The starting design was a 79-residue minibinder modelled against a putative bacterial pterin-4-alpha-carbinolamine dehydratase.

Target sequence: MNTTDLVTKSCTPCQGGIPPMACEIAETYLGNVPGWELQDNATKLKRKFQFENFMGAMAFAQKVGILCETEGHHPDICFGWGYCKIVFQTHKINGLHENDFIMAAKVNEISDQ

Starting binder sequence: GLFTVNIYRLSDGSFLVELRDPNGQIFRQIFPPSPNLEVTLRMDDDGNASLYIRDDDGESLFFRAKGKFSFRFIDVDDD

Predicted structure:
């Protein structure tokens, strides 16, 4: 699986009642989303994006927000002077799901534009 | 509804944060001069959005409401 394959997928609702993605599997998915890192025992997926100023960081955060509304899967978005940090997690399973990696791939597409 | 958040960078390096709710009610908070102002947005499954704004010196603002936030940044020296 590669980043191109992930970016073409759509998020599906997570019903819960399943275990979160195992760390080994999450690390395999991580190879398909450059720039992202696993956190909190592979229960979160994070990337920090750099910008010249506050305006650039804020504009990026808003684009990500629109994407997440469209896909129905929401991260924590944190921005300040020259940066935007994005953290994905599937709250219903308190860990990672394929949706988190699909979203990370799509965020990378926004970043590459 | 829609909440608007205007963040003004003032000439002395301070930040004025102005939040307007959908009814037009306005809340304002001034953050003293600081190298950074960090904004965190979280959305829960019920459509509630949490807004956290924090400077490097520990001043903070928290707001939680059902709806969406739109942001504008204004550097008063650039206008």
């Amino acid at each position: 699986m590669n980043t191109t394959d992930l970016v073409t997928k759509s998020c599906t609702p997570c019903q819960g009642g399943i275990p979160p993605m195992a760390c080994e599997i999450a690390e395999t998915y991580l190879g398909n989303v450059p720039g992202w890192e696993l956190q909190d025992n592979a229960t979160k997926l994070k990337r920090k994006f750099q910008f010249e100023n506050f305006m650039g960081a804020m504009a990026f955060a808003q684009k990500v927000g629109i994407l997440c509304e469209t896909e129905g899967h929401h991260p924590d978005i944190c921005f300040g002077w020259g940066y935007c940090k994005i953290v994905f997690q599937t709250h219903k399973i308190n860990g990672l799901h394929e949706n988190d990696f699909i979203m990370a791939a799509k965020v990378n597409e926004i970043s590459d534009q | 509804g829609l909440f608007t958040v205007n963040i003004y960078r003032l000439s002395d390096g301070s930040f004025l944060v102005e939040l307007r709710d959908p009814n037009g009610q306005i809340f304002r908070q001034i953050f003293p001069p600081s190298p950074n102002l960090e904004v965190t947005l979280r959305m829960d499954d019920d459509g509630n959005a949490s807004l956290y704004i924090r400077d490097d010196d520990g001043e903070s603002l928290f707001f939680r409401a059902k709806g969406k936030f739109s942001f504008r940044f204004i550097d008063v020296d650039d206008d």

The binder's fourth strand paired with a target strand, forming backbone hydrogen bonds from Val39 to target Phe79 and from Leu41 to target Ile77. Its sixth strand laid Phe71 and Phe73 against a target helix bearing Phe54, Met55, Met58 and Gln62. All structures and binding outcomes here were computed from predicted interfaces, and none was measured.

Round 1 introduced P35K into a binder loop, and the modelled interface deteriorated. Proline and lysine both only grazed target Trp81, so the contacts did not explain the decline.

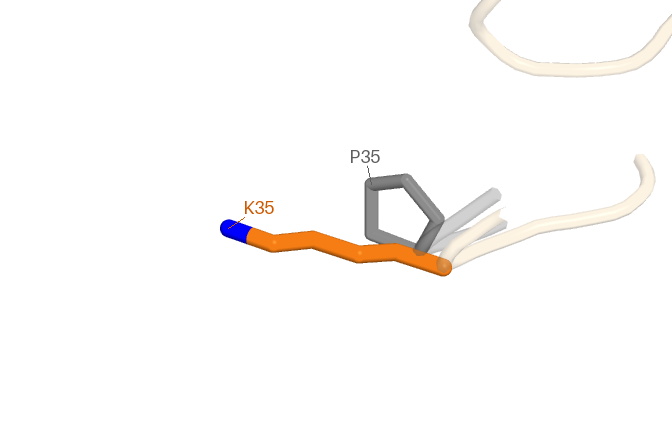
P35K is shown with the old side chain gray and the new one orange; target residues, blue in these close-ups, are too distant to be drawn here. Only one of the repeated predictions is pictured each time, with dashes for its possible hydrogen bonds; some don't hold up in repeat predictions, and the text doesn't count them.

Round 2 combined N36K and L41Y, which underperformed the starting design badly in silico. Binder Asn36, in the same loop, had hydrogen-bonded to target Tyr83 and the backbone of Trp81, while Leu41 had paired with target Ile77. The variant could not be placed reliably, leaving the new contacts unknown and neither substitution singled out.

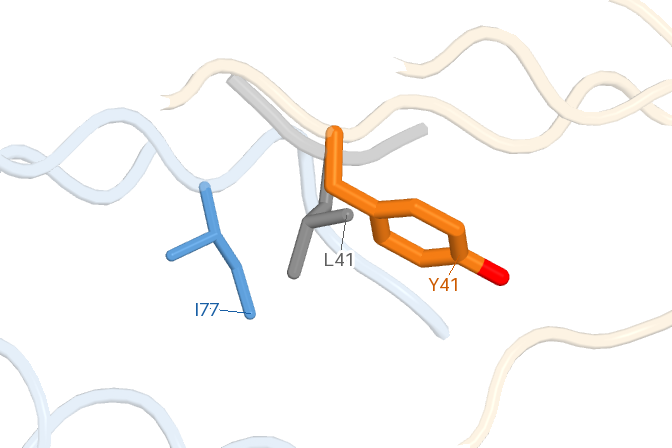
L41Y is shown with target Ile77.

Round 3 made S70L and R72N in the sixth strand, and the modelled interaction got stronger. Ser70 had merely brushed target Gln62, whereas leucine settled against it; position 72 stayed at the fringe of target Met58. The larger nonpolar surface at 70 may have helped, though the two changes were not separated. Both entered the incumbent, the best design so far.

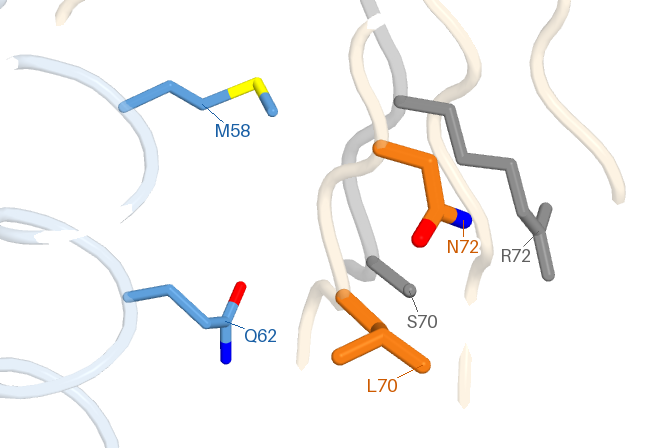
S70L and R72N are shown with target Met58 and Gln62.

In round 4, F71L had a strongly negative predicted effect. Phenylalanine had spanned target Met58 and Phe79, with a backbone hydrogen bond to Gln62; leucine kept only Phe79. Binder Ile7 and Phe15 switched partners, and Asn36 lost its bond to target Trp81. The smaller side chain apparently could not bridge helix and strand, letting the binder shift.

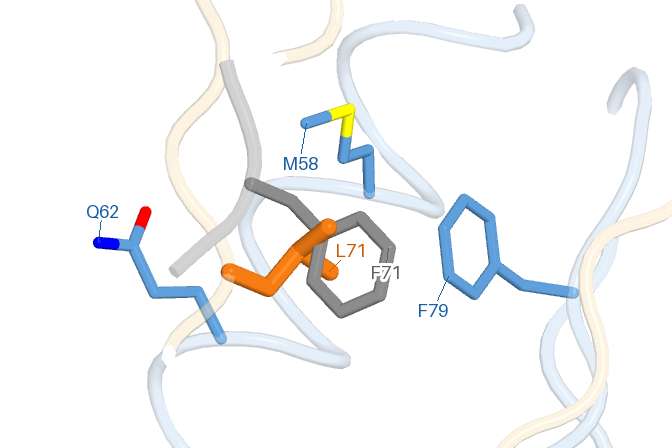
F71L is shown with target Met58, Gln62 and Phe79.

With F15M in round 5, the modelled interface deteriorated sharply. This second-strand position still touched target Trp81, but binder Asn36 lost both hydrogen bonds, and the incumbent's salt bridge from Lys68 to target Glu69 broke. A flexible methionine may have braced the tryptophan less well than a flat ring.

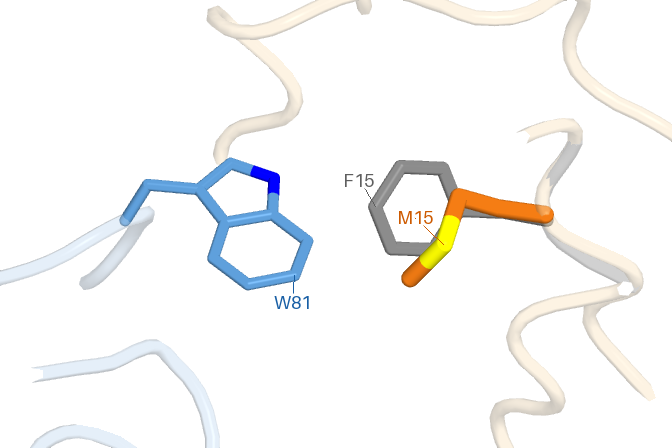
F15M is shown with target Trp81.

Round 6 paired T40W with D75L, and the modelled interaction became much weaker. In the fourth strand, Trp40 reached target Asp76 as well as Cys78, threonine's partner. At the end of the sixth, position 75 traded a glancing contact with target Trp81 for one with Met55. Despite the added contact, binder Ile7 left target Phe54 and both Asn36 bonds vanished.

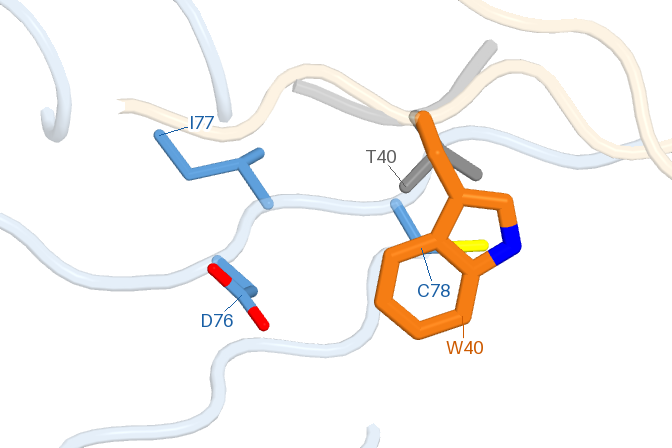
T40W is shown with target Asp76, Ile77 and Cys78.

Round 7 tried T40Q with M43T, and the pair underperformed in silico. Gln40 only skimmed target Ile77 and Cys78, where threonine had sat firmly against Cys78. Further along the strand, Thr43 kept methionine's contact with target His74. Losing a compact, strand-favoring threonine at 40 was one possible cause, although shortening residue 43 could also have mattered.

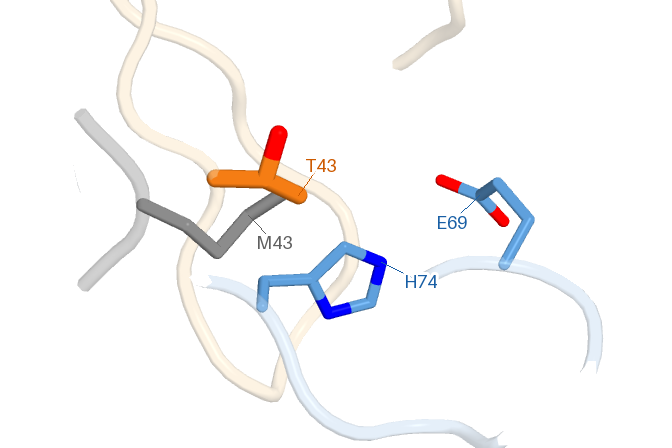
M43T is shown with target Glu69 and His74.

Round 8 made I7V in the first strand, and the predicted effect was strongly negative. Isoleucine had rested against target Phe54, but valine met Met58 instead. Binder Phe15 moved from target Trp81 to Phe54, Leu37 also met Phe54, and Asn36 lost both bonds. Removing one methyl group seemed enough to rearrange this hydrophobic cluster.

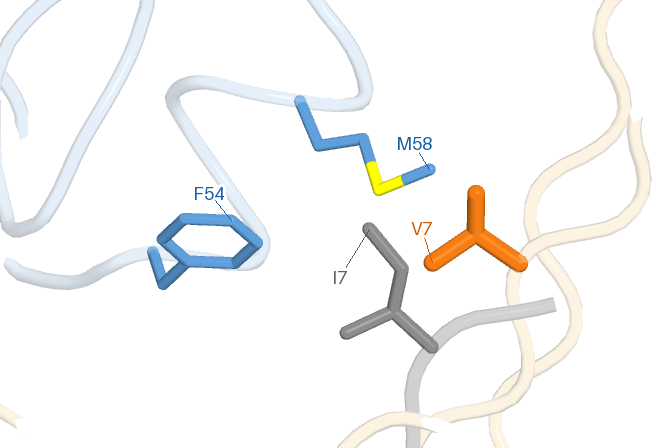
I7V is shown with target Phe54 and Met58.

After L37W and R42K in round 9, the modelled interaction got weaker. Loop residue Leu37 had lightly touched several target residues, while tryptophan pressed against Phe54. Lys42 remained beside target Asp76 without arginine's salt bridge. New contacts appeared, including a hydrogen bond from binder Asp45 to target His73, but Ile7 lost Phe54 and the Asn36 bonds disappeared. The bulky ring may have crowded out Ile7.

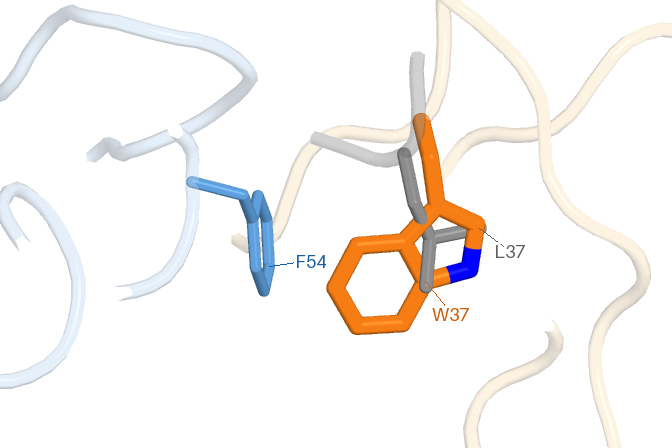
L37W is shown with target Phe54.

Round 10 tested N36M, which fell far short of the incumbent in silico. Methionine lacks the amide that had bonded to target Trp81 and Tyr83, and it found no lasting partner, although binder Leu37 gained contact with target Phe54. This single substitution supported the idea that Asn36 anchored the loop.

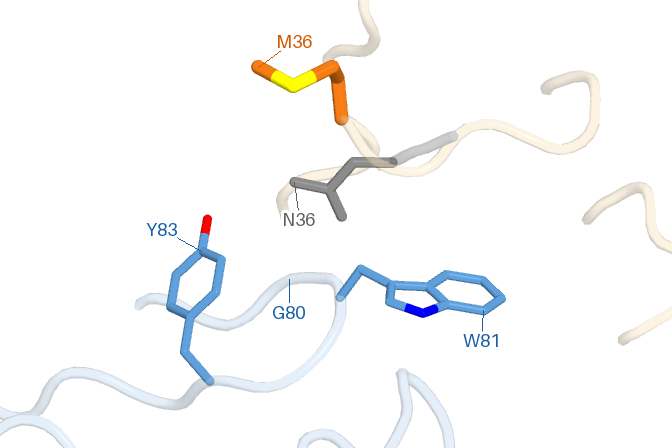
N36M is shown with target Gly80, Trp81 and Tyr83.

Round 11 brought L37R and L41A, and the modelled interface deteriorated severely. Leu37 had bordered target Phe54, Phe79, Gly80 and Trp81, and Leu41 had paired with Ile77. No dependable binding geometry emerged for the variant. Either a charge near those aromatic rings or lost bulk in the pairing strand could have been responsible.

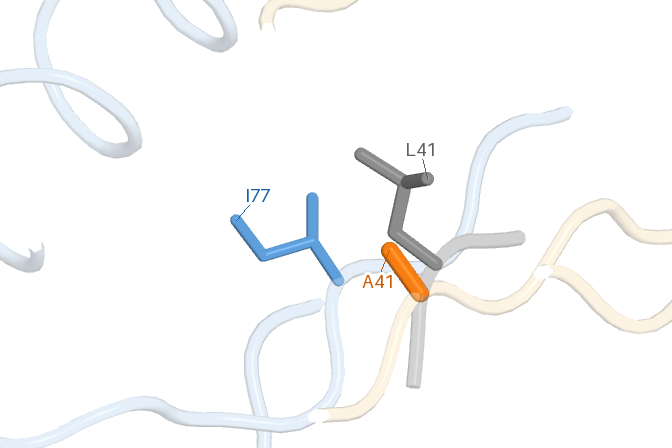
L41A is shown with target Ile77.

In round 12, L41I and R42V left the modelled interface essentially unchanged. Ile41 preserved the backbone bond to target Ile77 and added packing against Ile77 and Phe79. Val42 touched target Asp76 but could form no salt bridge. Gain and loss may have cancelled, or both were minor, and the incumbent stayed.

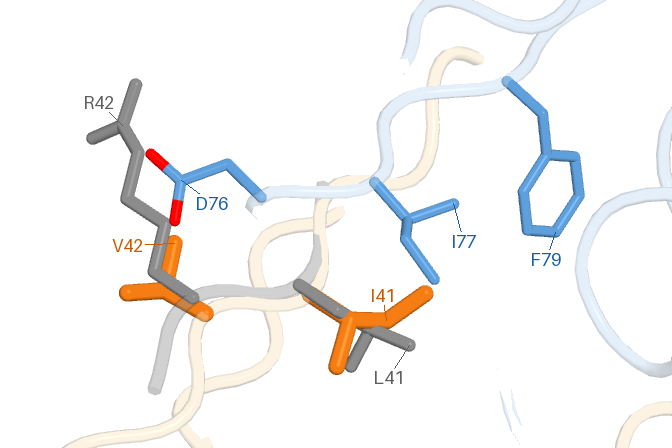
L41I and R42V are shown with target Asp76, Ile77 and Phe79.

Round 13 placed K68F in the sixth strand, and the modelled interface improved. Lysine had formed a salt bridge with target Glu69, whereas phenylalanine lay against Ile66 on the helix. Covering that nonpolar side chain was apparently worth more than an ion pair, which competes with water. Phe68 was kept.

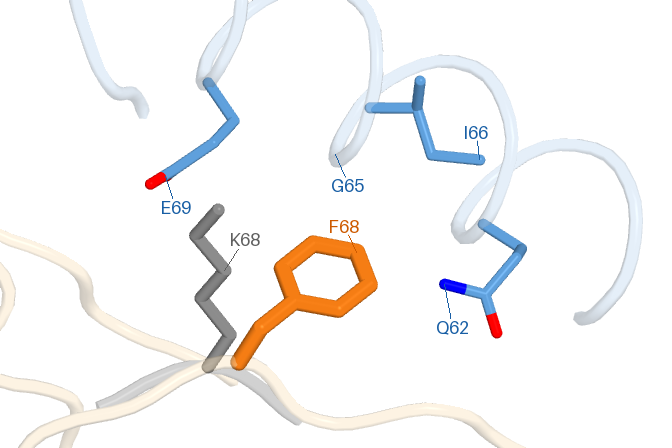
K68F is shown with target Gln62, Gly65, Ile66 and Glu69.

For S14A and D75E in round 14, the predicted effect was positive. Second-strand position 14 had no consistent target contact before or after, and the longer Glu75 just reached target Trp81, which Asp75 in the incumbent had not. Such sparse contacts offered little explanation. Both substitutions were carried forward.

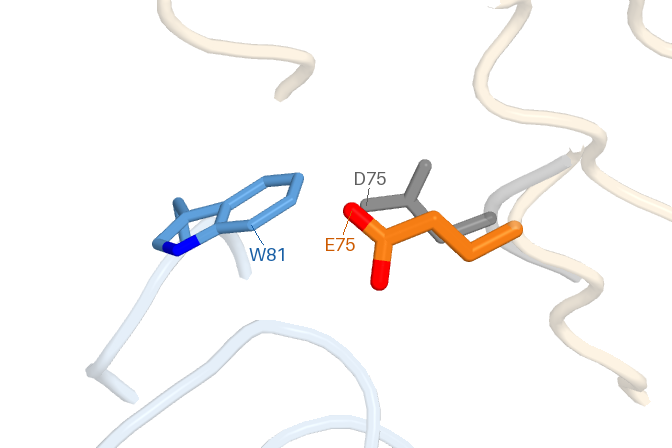
D75E is shown with target Trp81.

Round 15 introduced F15W, which outperformed the incumbent in silico. Phenylalanine had contacted only target Trp81, while tryptophan reached both Trp81 and Phe54. Binder Arg9 and Phe73 gave up their own contacts with Trp81. Taken with the methionine result, this suggested that the site favored a broad aromatic surface. Trp15 joined the incumbent.

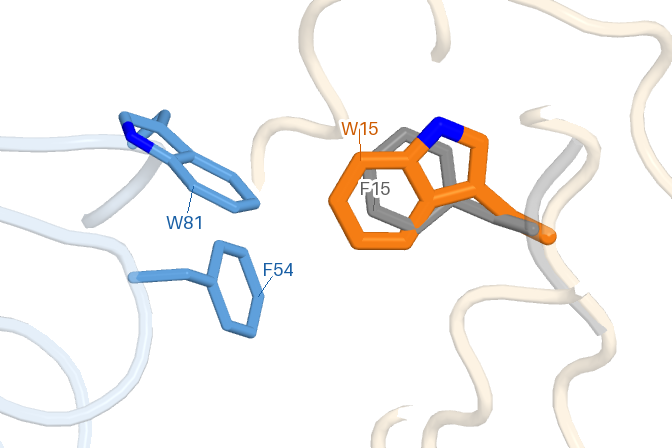
F15W is shown with target Phe54 and Trp81.

Round 16 combined I7V with F69W, and the modelled interaction weakened. This time Val7 retained target Phe54. In the sixth strand, Trp69 made a backbone hydrogen bond to target Gln62, which phenylalanine had only grazed. The contacts left the decline unexplained, though the earlier I7V result made valine a suspect.

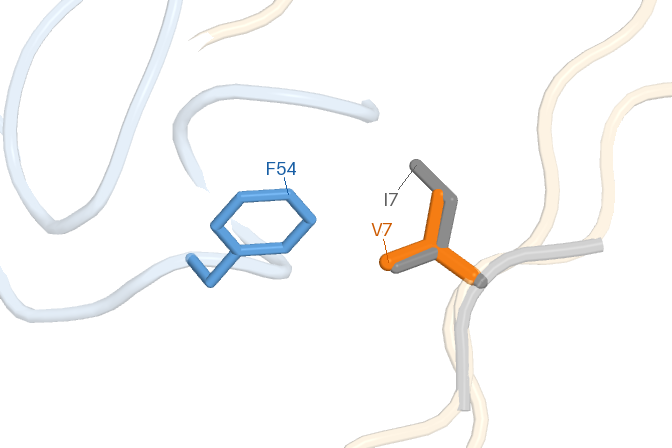
I7V is shown with target Phe54.

In round 17, F73Y had a roughly neutral predicted effect. Both rings nestled against target Phe54, Met55 and Met58, and the added hydroxyl brought no new partner. The incumbent kept Phe73.

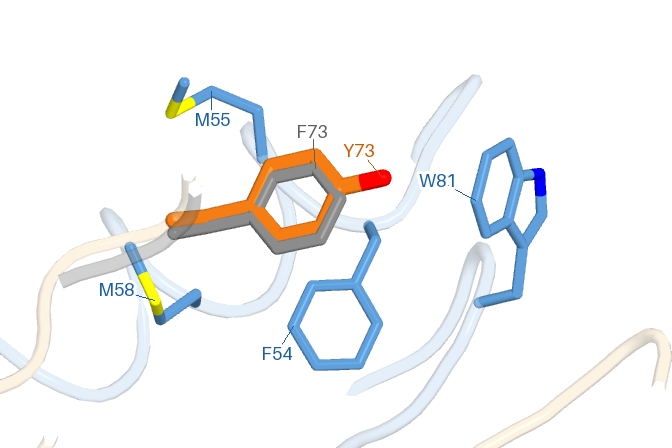
F73Y is shown with target Phe54, Met55, Met58 and Trp81.

The best design overall came from round 15 and carried S14A, F15W, K68F, S70L, R72N and D75E. It far outperformed the start in silico, with a confidently predicted interface.

Final binder sequence: GLFTVNIYRLSDGAWLVELRDPNGQIFRQIFPPSPNLEVTLRMDDDGNASLYIRDDDGESLFFRAKGFFLFNFIEVDDD

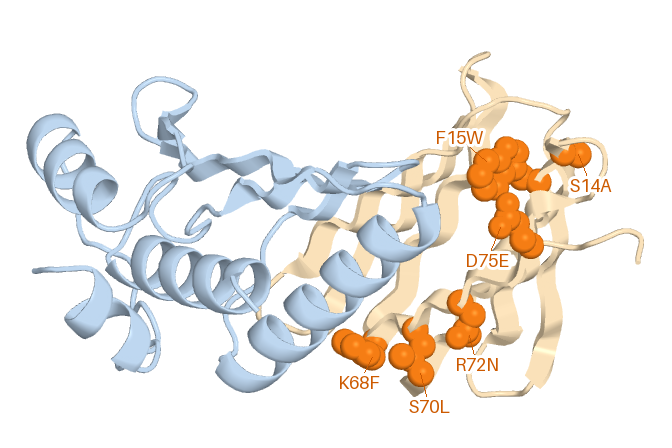
The final complex is shown with the target pale blue, the binder pale orange and the side chains that differ from the start as orange spheres.

The predictions favored a binder that paired with the target's exposed strand and covered the neighboring hydrophobic surface. Binder Val39 and Leu41 supplied backbone bonds to target Phe79 and Ile77, with Asp44 and Asp45 bonding to target His74 at one end. At the other, position 36 favored asparagine for its bonds to target Trp81 and Tyr83, with Glu38 also bonding to Tyr83. The nonpolar surface favored isoleucine at binder 7 against target Phe54, tryptophan at 15 against Phe54 and Trp81, and phenylalanine at 71 across Met58 and Phe79. Along the helix, phenylalanine suited 68 near target Ile66, and either phenylalanine or tyrosine suited 73.

The changes to avoid, by these predictions, were smaller side chains at 7, 15 or 71, methionine at 36 and lysine at 35. Large or charged replacements at 37, longer side chains at 40, and alanine or tyrosine at 41 also fared poorly, though only in paired substitutions. The salt bridges to target Glu69 and Asp76 appeared replaceable where nonpolar packing was gained.